# Designing a nanobody against an Enterococcus hulanensis winged helix protein

How does a binder grip a surface that water already suits well? This site, on a winged helix-turn-helix domain-containing protein from Enterococcus hulanensis, mixes acidic, basic and amide side chains with aromatic and aliphatic ones across helices and loops. Covering a polar group costs it some of its water, and the interface has to repay that cost.

Target sequence: PVHPKKNLTISSLPLSASEERLLTILYQHQTVVTSREDLCREMWRKPKTHSTMSQLSTLVSKLKRKLEEVGLNGEIIETSWGQGYRLSEQAYEQLYMEEH

Starting nanobody (VHH) sequence: QVQLQESGGGLVQAGGSLRLSCAASGSISGSSPITWYRQAPGKQREWVATMRSPTLMLYASSVEGRFTLSRDNAKNTVYLQMNSLKPEDTAVYYCNLFPRRSPYWGQGTQVTVSS

The two are predicted to dock like this:
């Protein structure tokens, strides 16, 4: 068996405010897939636009890179055809958000 | 830890309304989101709506304009008012409270919309 994995506190990660918000939303949904359109609604409280879809794609890419840097490779799973995102089960188990 | 109980489901005709309740066993922090999900037979669970704070409610595109969240702090309960129901709204509805100390899903409450 492997060592128990260290819990990584979301607030301690070197993320921008928007990156942390996105990770928090994905974490709140556990491993439930959330469509790109609905993620835009959760991120910015606005209907999907071309601009918000582009912003989401950029944030996902940046977040993936930063998670990789802390050892969480491939932990944001894009569904087939780019329809939405979820956390892997492993990421959900490794991440922690304080209840403050 | 705070426990949540879903209720209020039932059988209604298309165009009808139902109000679901998500009752908490204790006080709900205003910073703790409460989220509704649903799962239809043979489908994956999907997001429906989130009360992110007492004044910020977010809705999936499939339900926006038809479903409304509200809160009764004295009863520690969040409500999901579902209007203009469609057969595609048929599902078991679940509520969940952040933080997620457990990946546990409750029993849910069945909503069935007949045509």

All structures and binding outcomes here are computational estimates, and none has been measured. Residues are numbered sequentially along each chain, without an antibody numbering scheme. Each step makes one or more replacements in the parent, the best binder so far, and is compared with it.

1. The binder's Ser102, in CDR3, only grazes target Tyr92. How would Ser102→Val change the interaction? It is predicted to change little, so the parent stays. Valine finds no lasting contact, suggesting that this side chain contributes little.

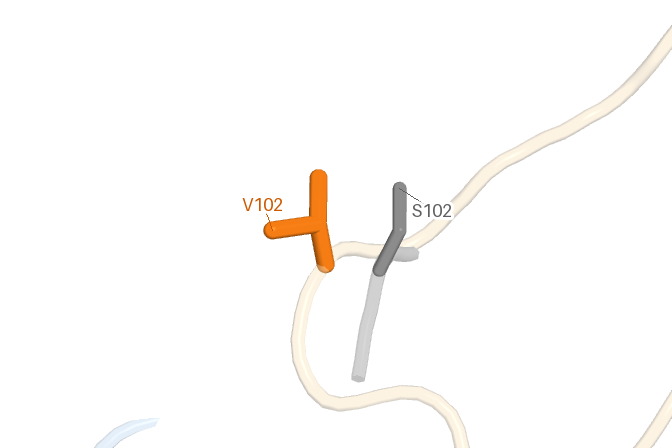
Ser102→Val, with the old side chain gray and the new one orange; target residues, blue in these close-ups, are too distant to appear here. Throughout, dashed lines are the polar contacts of just the one model drawn; the text counts only contacts that most of the models share.

2. Leu56, in the binder's CDR2, rests against target Arg45. Does Leu56→Arg hurt or help? It hurts predicted binding and is dropped. The new arginine puts a positive charge beside target Arg45, so repulsion is the likely cause. Binder Tyr37 and Leu58 also lose their packing against target His29 and Glu42, respectively.

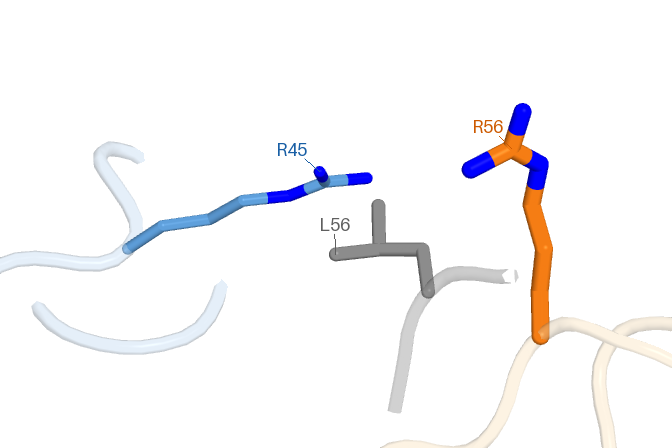
Leu56→Arg beside target Arg45.

3. Binder Pro33, in CDR1, and Arg101 and Ser102, in CDR3, lightly brush target Gln28, Tyr96 and Tyr92, respectively. If the parent acquires Pro33→Val + Arg101→Asn + Ser102→Lys, which way does binding move? Upward, by prediction, and this design becomes the parent. Val33 packs against target Gln28, while Lys102 has no stable partner. Asn101 hydrogen-bonds to target Tyr27 and the Met97 backbone, and lies against Tyr96 and Met97. Binder Ser61 also gains a hydrogen bond to target Asp38. The compact amide of Asn101 looks well suited to its neighbours, but the three replacements come together and none can be credited alone.

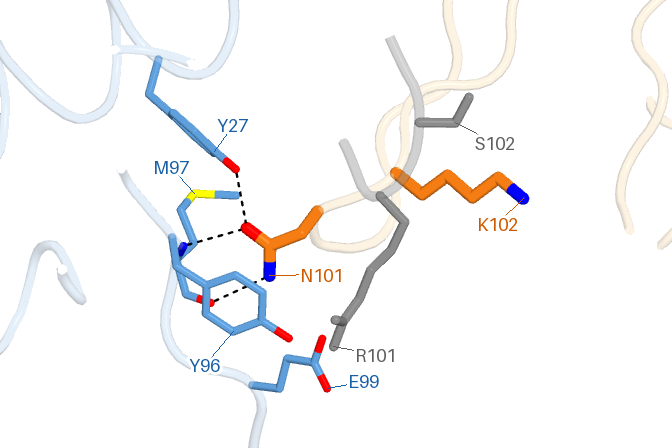
Arg101→Asn + Ser102→Lys with target Tyr27, Tyr96, Met97 and Glu99.

4. Pro103, in the binder's CDR3, sits against target Gln30. How does Pro103→Gly affect the favourability of binding? It is essentially unaffected in the model, and proline stays. The glycine backbone hydrogen-bonds to target Gln30 and Tyr92, and binder Lys102 reaches target Tyr27 and Tyr92, while binder Arg100 leaves target Glu99. The cost of ordering a more flexible loop may cancel the gains.

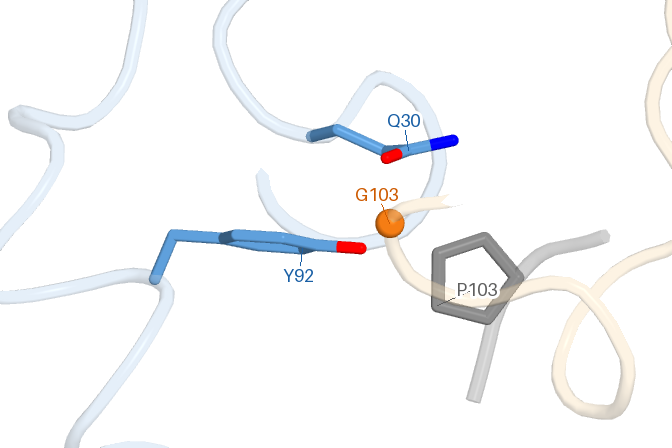
Pro103→Gly with target Gln30 and Tyr92, the old binder overlaid on the new pose.

5. Binder Leu58, in CDR2, leans on target Glu42. Is Leu58→Gly beneficial, detrimental or neutral? Detrimental, the prediction says, so leucine stays. Glycine keeps no dependable contact. Leucine probably supplies useful cover for the carbon stem of the glutamate, since even charged side chains offer nonpolar surface.

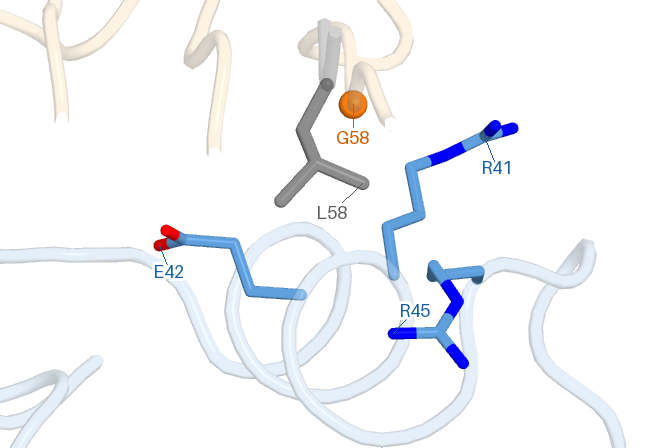
Leu58→Gly with target Arg41, Glu42 and Arg45.

6. Binder Leu56 lies against target Arg45. What would Leu56→Phe do to the interaction? It is expected to weaken it, and the parent is kept. The ring still packs against that arginine, and the binder's own Arg45 gains contact with target Val32. These contacts do not explain the decline.

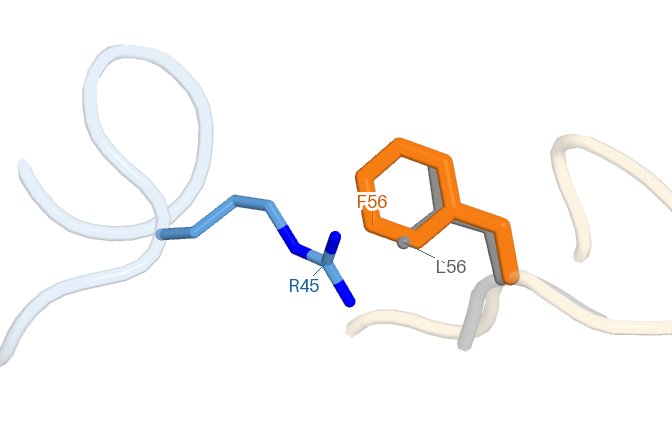
Leu56→Phe beside target Arg45.

7. Binder Pro103 contacts target Gln30. Does Pro103→Leu hurt or help? Neither, as computed, so proline remains. Leucine touches both Gln30 and Tyr92 on the target, while binder Arg100 loses target Glu99. With glycine and leucine both tolerated, this position seems undemanding about size.

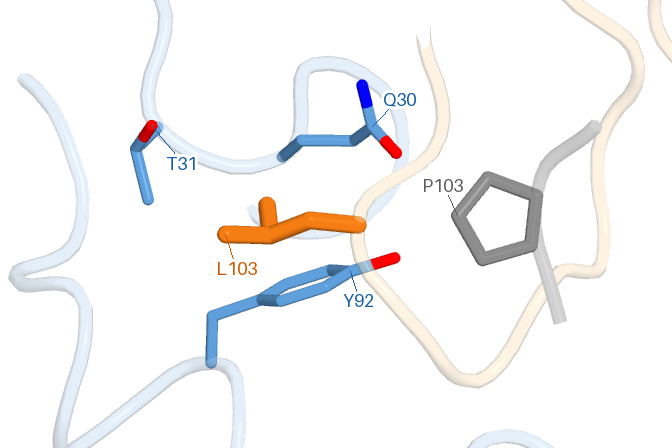
Pro103→Leu with target Gln30, Thr31 and Tyr92, the old binder overlaid on the new pose.

8. In CDR2, binder Arg52 forms a salt bridge with target Glu42 and a hydrogen bond to target Gln28. Binder Leu58 also meets Glu42, and Arg100, in CDR3, rests on target Glu99. Where does binding go with Arg52→Val + Leu58→Met + Arg100→Leu? Sharply downward, by prediction, and all three are discarded. The binder can no longer be placed reliably on the target. Losing the polar bonds of Arg52 is a plausible cause, although this step does not isolate it.

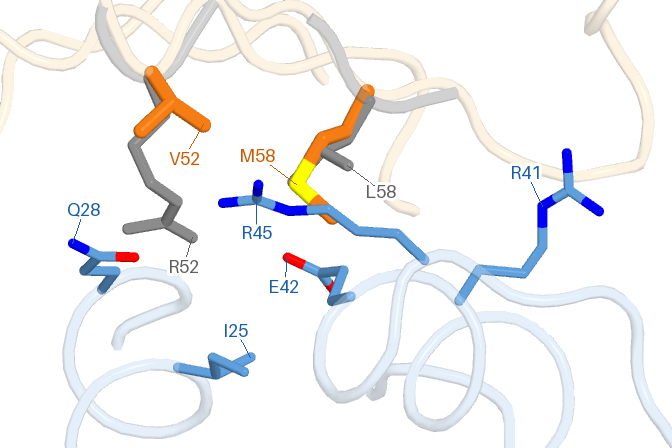
Arg52→Val + Leu58→Met with target Ile25, Gln28, Arg41, Glu42 and Arg45.

9. Tyr59, in the binder's CDR2, just skims target Arg41. How does the favourability of binding respond to Tyr59→Ile? It goes down in the model, so the parent stands. Isoleucine also scarcely reaches Arg41. Binder Arg45 gains contact with target Val32, and binder Arg100 loses target Glu99. That loss also occurs in neutral steps, so the contacts give no clear reason.

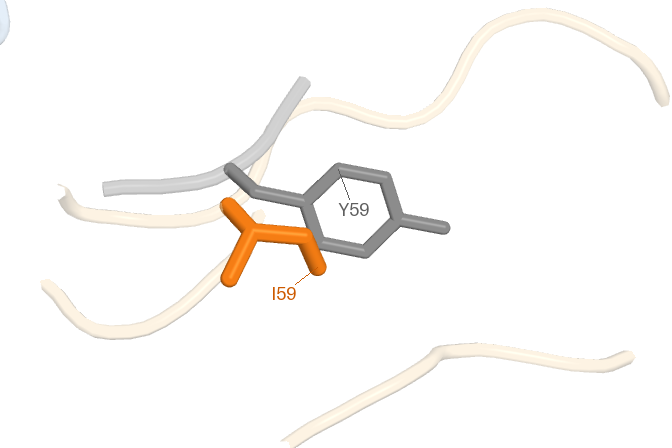
Tyr59→Ile, with no target residue near enough to draw.

10. Binder Asn96, in CDR3, makes glancing contact with target Gln30. Is Asn96→Arg beneficial, detrimental or neutral? It is predicted to be detrimental and is set aside. Arginine hydrogen-bonds to Gln30, but binder Ser61 loses a hydrogen bond to target Asp38. Accommodating the longer side chain may shift how the binder sits.

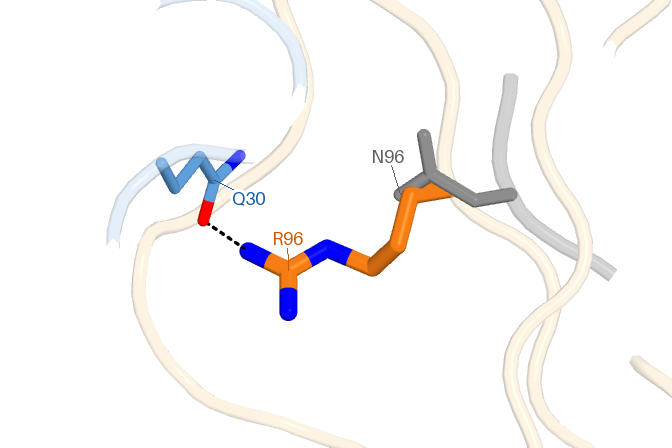
Asn96→Arg beside target Gln30.

11. Thr50, in the binder's CDR2, is only just in touch with target His29. How would Thr50→Phe alter the interaction? It would greatly weaken it, according to the prediction, and threonine stays. No trustworthy bound arrangement emerges. The ring may be too large for the space, since a lightly contacting residue need not have room to grow.

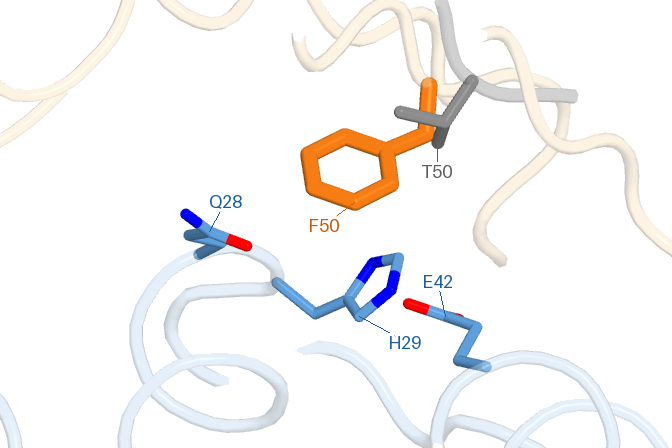
Thr50→Phe with target Gln28, His29 and Glu42.

12. Binder Tyr59 lies at the fringe of target Arg41. Does Tyr59→Met hurt or help? It hurts modelled binding and is not kept. Methionine hardly engages Arg41, and binder Arg100 again parts from target Glu99. Like isoleucine, it offers the arginine no strong polar partner, though why both fall below tyrosine is unclear.

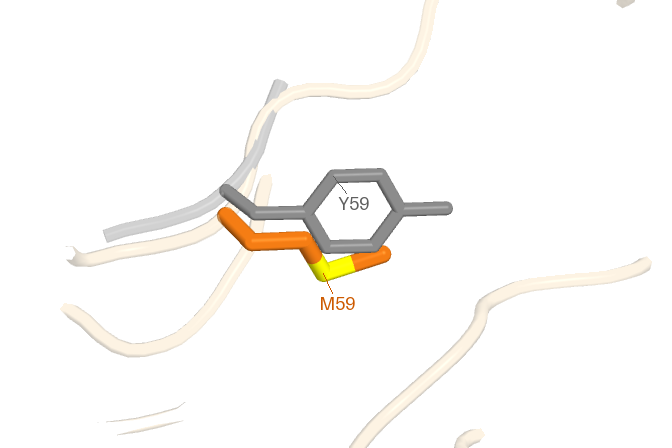
Tyr59→Met, with no target residue near enough to draw.

13. Binder Asn101 hydrogen-bonds to target Tyr27 and the Met97 backbone, and nestles against Tyr96 and Met97. If the parent acquires Asn101→Leu, which way does predicted binding move? Downward, so asparagine stays. Leucine holds none of these contacts, and the binder also loses a Ser61 hydrogen bond to target Asp38 and the Arg100 contact with target Glu99. Because leucine is roughly the same size, the amide's hydrogen bonding is probably what matters.

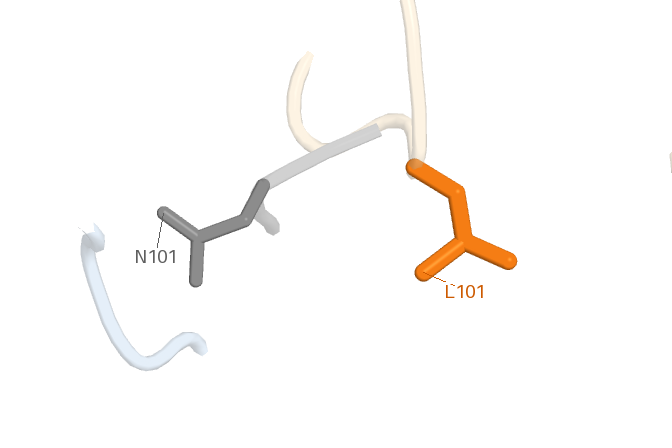
Asn101→Leu, the old binder overlaid on the new pose, with no target residue near enough to draw.

14. Binder Asn96 grazes target Gln30. How does Asn96→Glu affect the favourability of binding? It is computed to fall steeply, and the parent is retained. Glutamate hydrogen-bonds to Gln30, but the same Ser61 and Arg100 contacts disappear from the binder. These changes do not explain so large a drop. Both arginine and glutamate fare poorly here, suggesting that added length or a partly buried charge is costly.

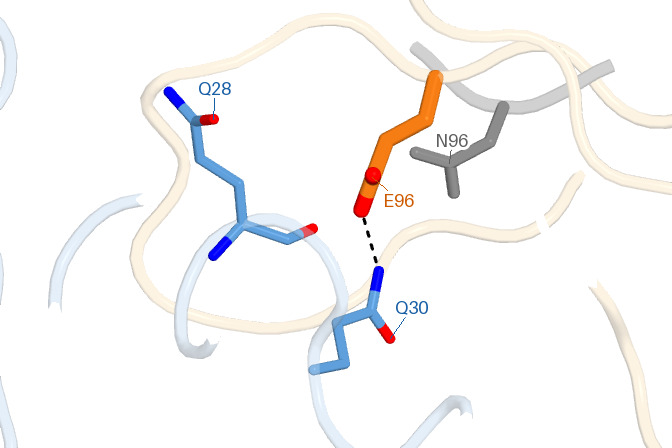
Asn96→Glu with target Gln28 and Gln30.

15. Binder Tyr59 still has only slight contact with target Arg41. Is Tyr59→Asp beneficial, detrimental or neutral? Beneficial, by prediction, and it joins the parent. Asp59 forms a salt bridge with Arg41 and hydrogen-bonds to it through its own backbone. Charge pairing likely supplies what isoleucine and methionine cannot.

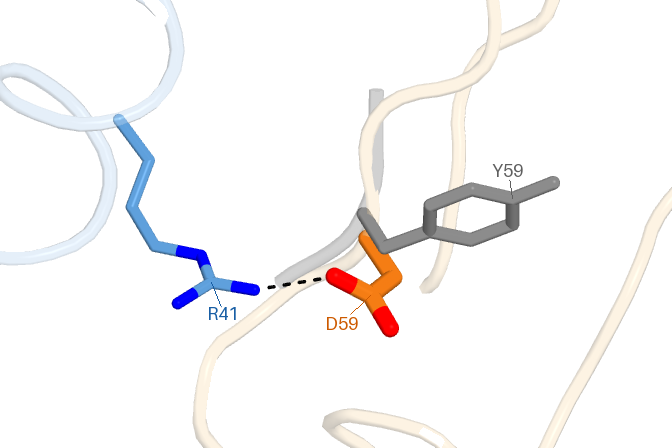
Tyr59→Asp beside target Arg41.

16. Binder Leu56 packs alongside target Arg45. How would Leu56→Asp change the interaction? It is predicted to strengthen it, and the replacement is kept. Asp56 forms a salt bridge with that arginine, and binder Leu58 gains packing against target Arg41. With arginine and phenylalanine both worse than leucine here, the likely advantage is a complementary charge on a short side chain.

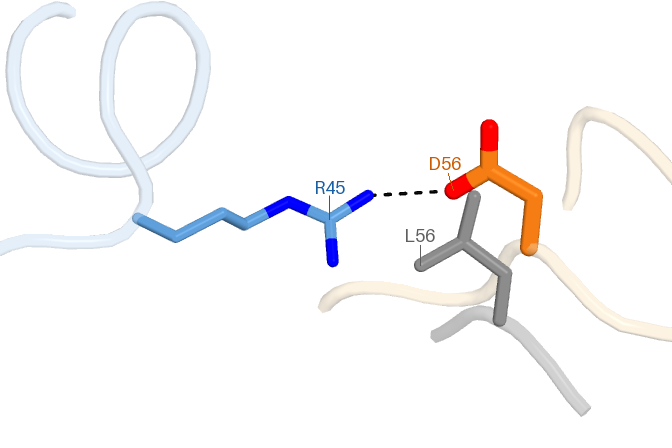
Leu56→Asp beside target Arg45.

The best design overall carries Pro33→Val + Leu56→Asp + Tyr59→Asp + Arg101→Asn + Ser102→Lys. Its predicted binding is far better than that of the starting nanobody, and its interface is modelled with confidence.

Final sequence: QVQLQESGGGLVQAGGSLRLSCAASGSISGSSVITWYRQAPGKQREWVATMRSPTDMLDASSVEGRFTLSRDNAKNTVYLQMNSLKPEDTAVYYCNLFPRNKPYWGQGTQVTVSS

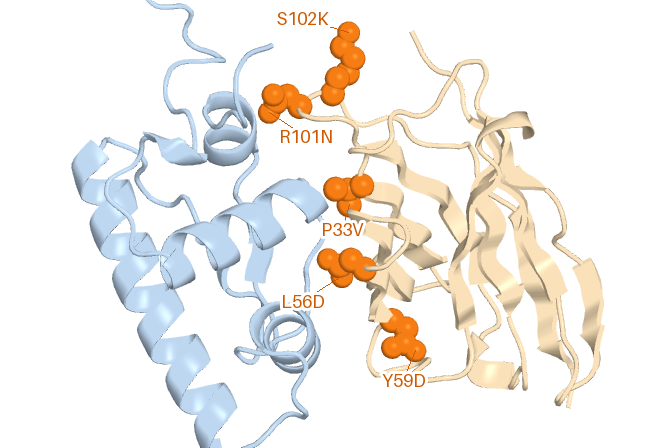
The whole final complex, with the target pale blue, the binder pale orange and the side chains that differ from the start as orange spheres.

What does this target want from a binder? The predictions favour a CDR2 that answers each charge locally: aspartates at 56 and 59 for target Arg45 and Arg41, and Arg52 for target Glu42, with Leu58 lying across all three. In CDR3 they favour small neutral amides, with Asn101 bonding to target Tyr27 and the Met97 backbone, and Asn96 to target Gln30. Binder positions 102 and 103 appear more permissive.

Several binder residues also support the modelled interface, although no step tests them. Tyr37 and Trp47 surround target His29, Phe98 covers target Tyr27 and Gln28, Ser61 bonds to target Asp38, and Glu64 pairs with target Arg41.

The predictions disfavour arginine or phenylalanine at binder position 56, removing the side chain at 58, aliphatic residues at 59 or 101, long charged residues at 96, a bulky ring at 50, and the combined hydrophobic replacements at 52, 58 and 100. Overall, they favour short side chains matched to a neighbouring charge or hydrogen-bonding group over added hydrophobic bulk.